# Side-chain substitutions in a minibinder against a TIGR02266 family protein

A surface of β-strands and loops poses a mixed chemical problem for a helical binder, which must cover nonpolar side chains while leaving nearby charges and backbone groups with partners or access to water. The target here, a bacterial TIGR02266 family protein, presented such a surface to a 64-residue minibinder. All structures and binding outcomes came from a structure prediction model, and none was measured experimentally.

Target sequence: MDSHPIVVPVRFSGGGLALQSTTSRMSAEAAFVRSIVSPKEGVQMTVVLFLPGERLPLQLAGRVTEIVPIGSPGKEAGFWVAFASLPAEASKRLEDFLIKRRGAHPTPQAPIERRSFGRAPARLKVSWRSARDFLQAWSQNISRGGVFVATNDPPPLREVVELQLELPDGEPPARTKAEVVQRTTPEEARASGRAAGAGLQFIGGDDEFRRRLDACLEKLLK

Starting binder sequence: SNYEPMSPEEVERLFESMLDAYGGNPEALMDFLGEYSEEALEQFFGSAESLEQVLRLLEEELAQ

In each round, a script mutated the reference, meaning the best binder so far, and the variant was compared with it.

## Round 1: Q43E

Q43E left predicted binding about the same and was not retained. In binder helix 3, glutamine and glutamate both lay against target F50 and P57 and made a backbone hydrogen bond to target R11, although the pose shifted. Their similar shapes probably allowed similar packing.

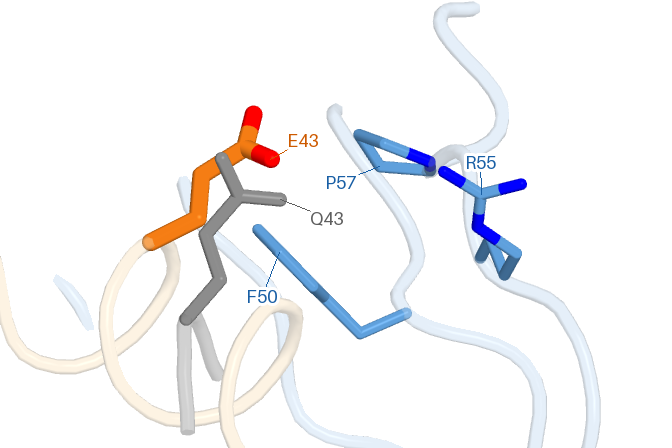
Q43E beside target F50, R55 and P57, with the old side chain gray, the new one orange and target residues blue. The close-ups each come from a single predicted structure, whose polar contacts are dashed; the text follows the consensus of the predictions, so the two can differ.

## Round 2: Y22R+E35P

Y22R+E35P gave a much poorer predicted binder. Binder Y22, in helix 1, had rested on target V7. Binder E35, in helix 2, had touched target P52, shared a backbone hydrogen bond with G53 and formed a salt bridge with R101. The variant could not be placed reliably. Arginine brings charge to a nonpolar contact, and proline removes both a carboxylate and a backbone NH, so either could have been responsible.

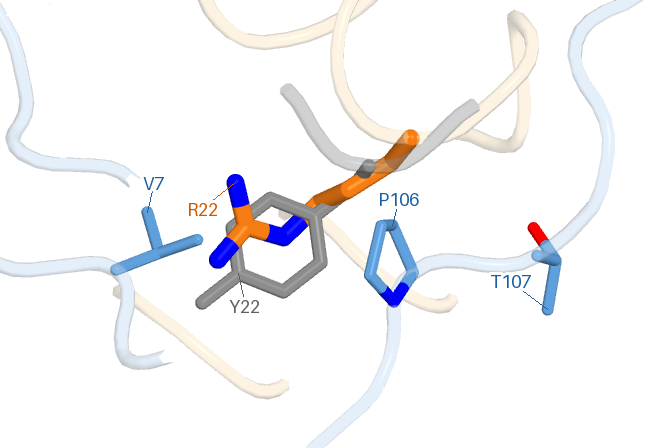
Y22R, superimposed on the earlier pose, with target V7, P106 and T107.

## Round 3: E35F+Q53V

E35F+Q53V was expected to reduce affinity. Phenylalanine could not replace the salt bridge to target R101, whereas binder Q53, in helix 4, had no persistent contact to lose. This made position 35 the likelier cause, but the mutations were not separated and the new binding geometry was uncertain.

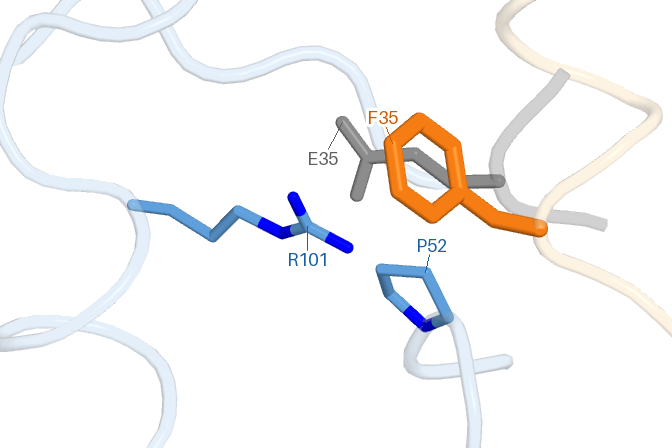
E35F with target P52 and R101.

## Round 4: S17I

S17I produced a better predicted binder, which became the reference. This helix 1 position made a backbone hydrogen bond to target R34 both before and after, so the contacts did not explain the gain. Isoleucine may have supported the helix better than serine.

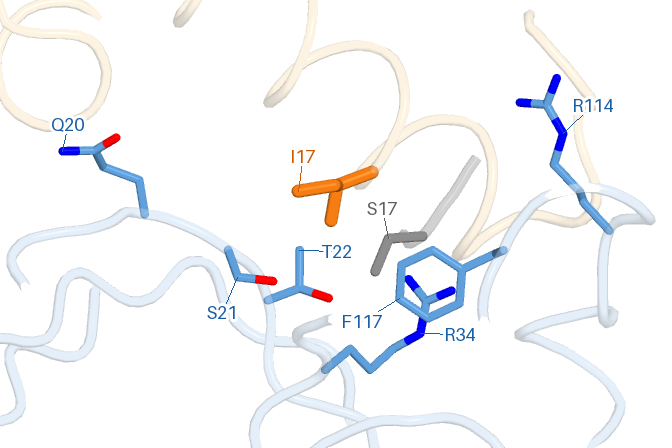
S17I with target Q20, S21, T22 and R34.

## Round 5: A21M

A large reduction in affinity was expected from A21M. Alanine in helix 1 had sat against target V7, and the methionine variant had no dependable pose. The space there probably accommodated a methyl group but not a long side chain.

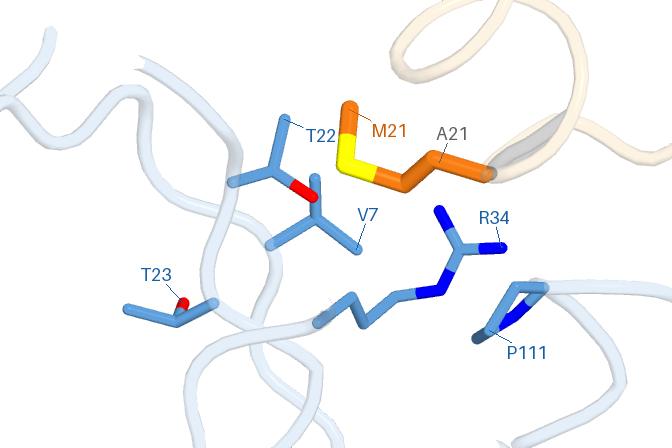
A21M, superimposed on the earlier pose, with target V7, T22 and R34.

## Round 6: R13K+E35D

The R13K+E35D variant was a poorer predicted binder. In a shifted pose, lysine in helix 1 kept the salt bridge to target E179 but lost arginine's packing against it. Aspartate preserved the contacts with target P52 and G53 but, one methylene shorter than glutamate, no longer paired with R101. Conserving charge was apparently insufficient, though neither mutation could be blamed individually.

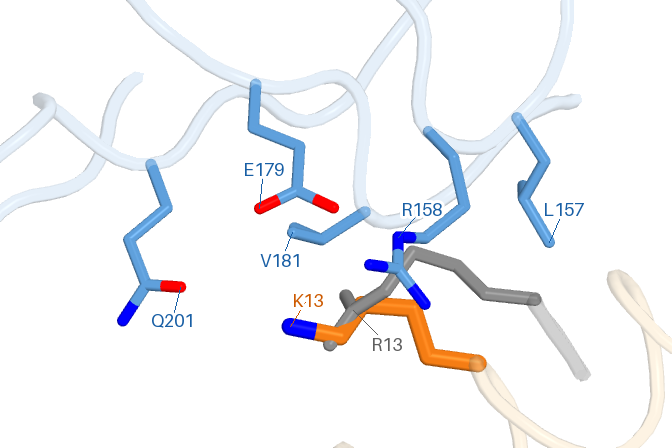
R13K with target R158, E179 and V181.

## Round 7: A40K

A40K was expected to reduce affinity sharply. The helix 3 alanine had only grazed target F50 and E54, yet with lysine the model found no convincing placement. Crowding may have outweighed any attraction to that glutamate.

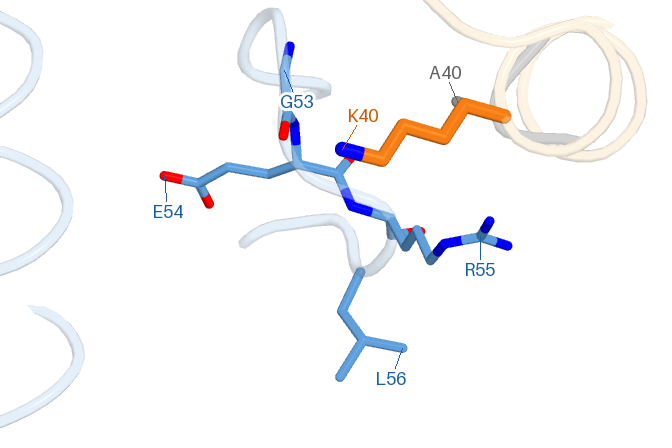
A40K, superimposed on the earlier pose, with target G53, E54, R55 and L56.

## Round 8: L14H+Q43M

L14H+Q43M was expected to enhance affinity, and both mutations joined S17I in the reference. In helix 1, leucine had contacted target Q20, while histidine reached both Q20 and S21, plausibly suiting these polar neighbors. Methionine retained the packing on target F50 and P57, offering their rings a less polar partner than glutamine.

The pose also moved, bringing binder Y3 onto target V48 and P57 and giving binder E4 a backbone hydrogen bond to target R11. The benefit could not be assigned to either mutation alone.

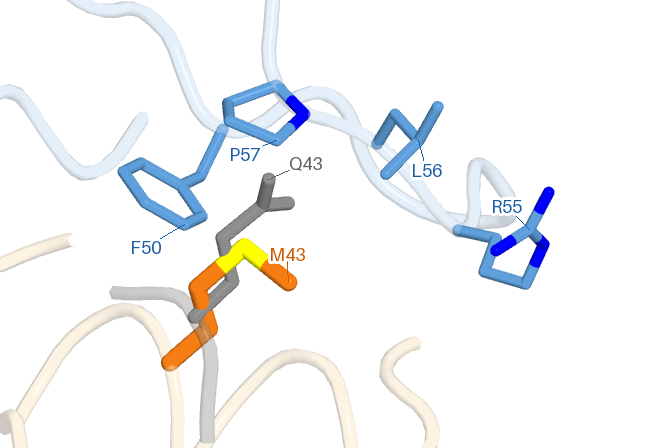
Q43M with target F50, R55, L56 and P57.

## Round 9: G23Y

G23Y made the design a poorer predicted binder. The loop glycine had lacked a stable partner, whereas tyrosine lay against target P108, A110 and P111. Binder D20 also moved away from the like charge of target E76. These seemingly favorable changes did not explain the result; the loop may have needed glycine's conformational freedom.

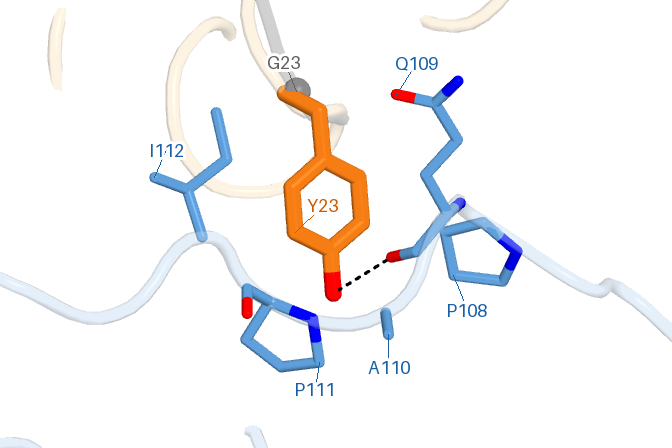
G23Y with target P108, A110 and P111, the old binder superimposed on the new pose.

## Round 10: R13K

On its own, R13K was expected to reduce affinity. In this reference, arginine formed a salt bridge with target E179 and a hydrogen bond to the backbone of target Q20, and lysine maintained neither. The broad guanidinium group probably linked partners that a single amine could not.

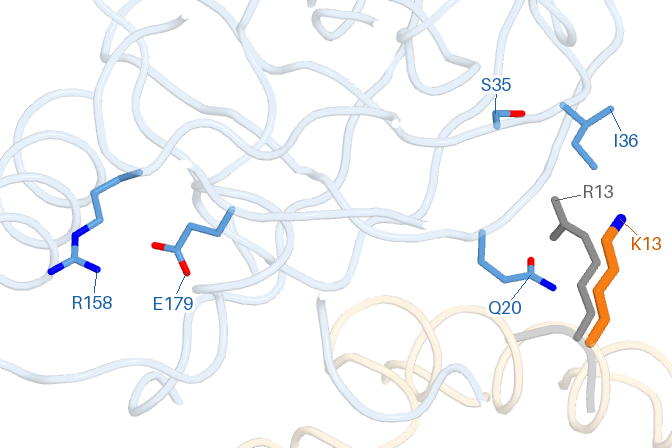
R13K with target Q20, R158 and E179.

## Round 11: M18E

M18E yielded a far poorer predicted binder. Methionine in helix 1 had only brushed target T22, and the variant's pose was unresolved. So light a contact hardly accounted for the loss, which may instead have reflected a charge introduced into a partly buried position.

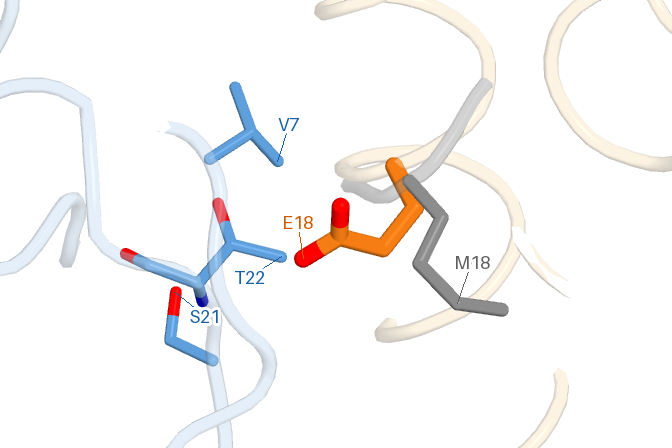
M18E, superimposed on the earlier pose, with target V7, S21 and T22.

## Round 12: E39P

Expected affinity was essentially unchanged by E39P, and the reference stood. A marginal contact with target R55 disappeared, as did the close approach of binder D20 to target E76. Proline may have been tolerated because the position lay early in helix 3, where a backbone NH is less needed.

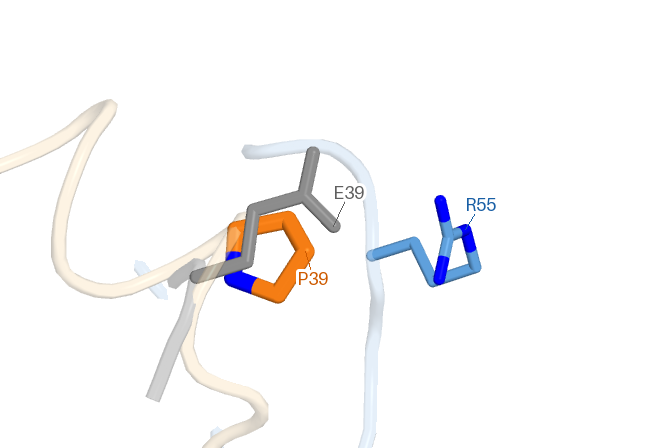
E39P with target R55.

## Round 13: F44V+E61T

F44V+E61T was expected to reduce affinity greatly. Binder F44, in helix 3, had spanned target P9, V10, R11 and F50. Valine kept the backbone hydrogen bond to R11 but packed against only P9 and F50. In helix 4, threonine lost glutamate's salt bridge to target R115. The pose shifted, and binder Y3 left target F50. Both the smaller packing surface and the missing charge could have contributed.

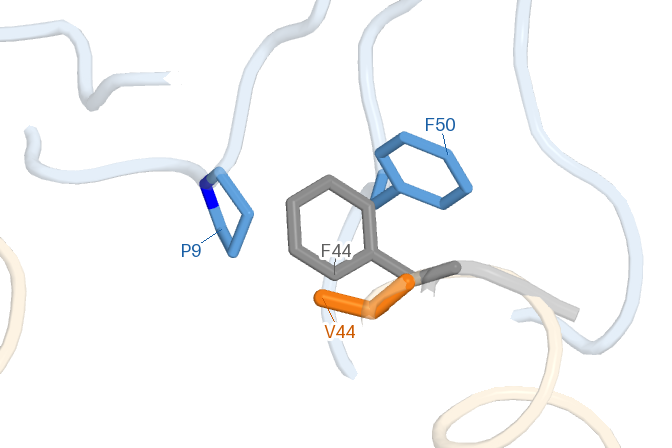
F44V with target P9 and F50, the old binder superimposed on the new pose.

## Round 14: F44W

With F44W, the design was a much poorer predicted binder. No reliable complex emerged, suggesting that the larger indole did not fit where phenylalanine had lain among target P9, V10, R11 and F50. Together with the less conclusive valine result, this pointed to a narrow size preference.

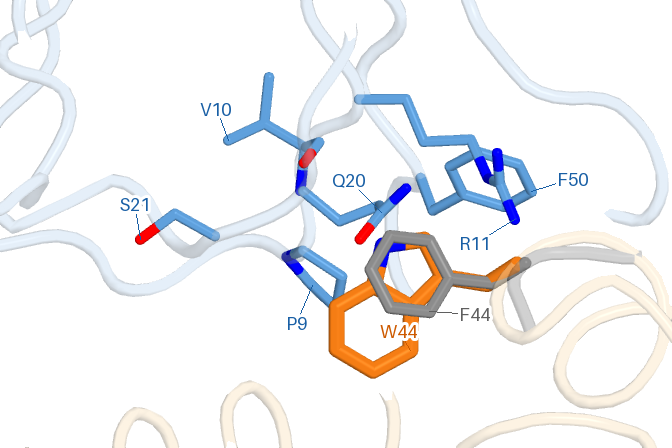
F44W, superimposed on the earlier pose, with target P9, V10, R11 and F50.

## Round 15: L57F

Reduced affinity was expected for L57F. Neither residue at this helix 4 position consistently touched the target, so the contacts offered no explanation. The ring may have disturbed packing between the binder's own helices.

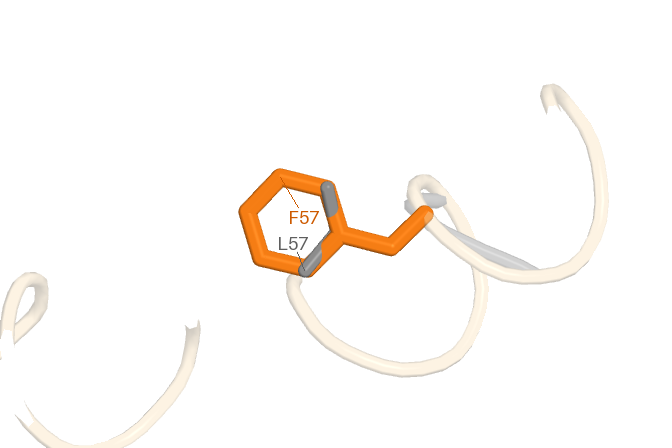
L57F, the old binder superimposed on the new pose, with no target residue near enough to draw.

## Round 16: Y22F

Y22F gave a better predicted binder and was retained. Both rings rested on target V7, and binder F32 gained a contact with target P52. Removing the hydroxyl probably suited the nonpolar surroundings and let nearby side chains settle more closely.

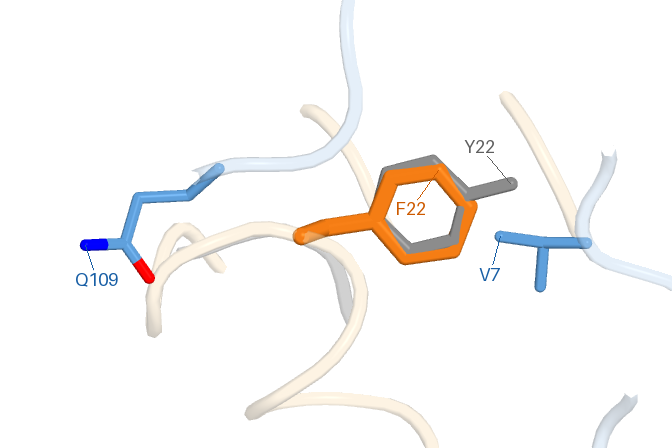
Y22F with target V7 and Q109, the old binder superimposed on the new pose.

## The resulting design: L14H+S17I+Y22F+Q43M

The best design carried L14H+S17I+Y22F+Q43M. It was a far better predicted binder than the starting sequence, and its interface was modelled with confidence.

Final binder sequence: SNYEPMSPEEVERHFEIMLDAFGGNPEALMDFLGEYSEEALEMFFGSAESLEQVLRLLEEELAQ

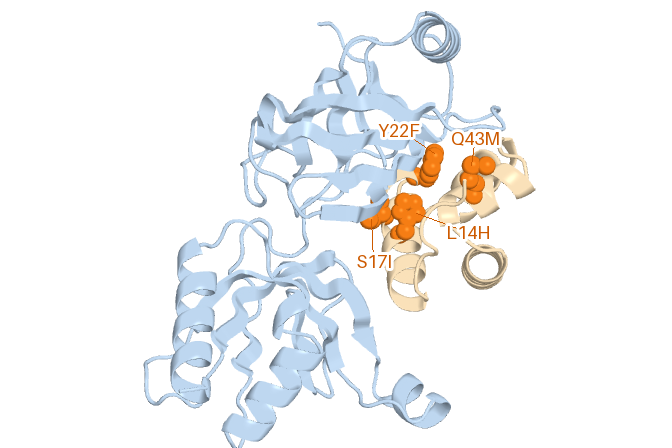
The final complex, with the target pale blue, the binder pale orange and side chains that differ from the start as orange spheres.

## What the target asked of a binder

The predictions favored a closely fitted nonpolar center. Binder A21, F22 and F32 covered target V7, while binder Y36 and F44 lay across target P9 and F50, and binder Y3 and M43 met target F50 and P57. Phenylalanine was preferred at binder positions 22 and 44, and isoleucine over serine at 17. Binder H14 and M43 were supported only as a pair, and the roles of Y3, F32 and Y36 rested on modelled contacts alone.

Around this center, the predictions favored charged side chains of suitable reach and shape: binder R13 for target E179 and, on evidence from paired mutations only, binder E35 for target R101. In the final model, binder D20 also paired with target R34 and R158, and binder E39 with target R55.

On the binder, the predictions argued against long side chains at 21 and 40, a carboxylate at 18, tryptophan at 44, and aromatic replacements at 23 and 57. They favored keeping the small residues small and matching the target's nonpolar patch without overfilling it.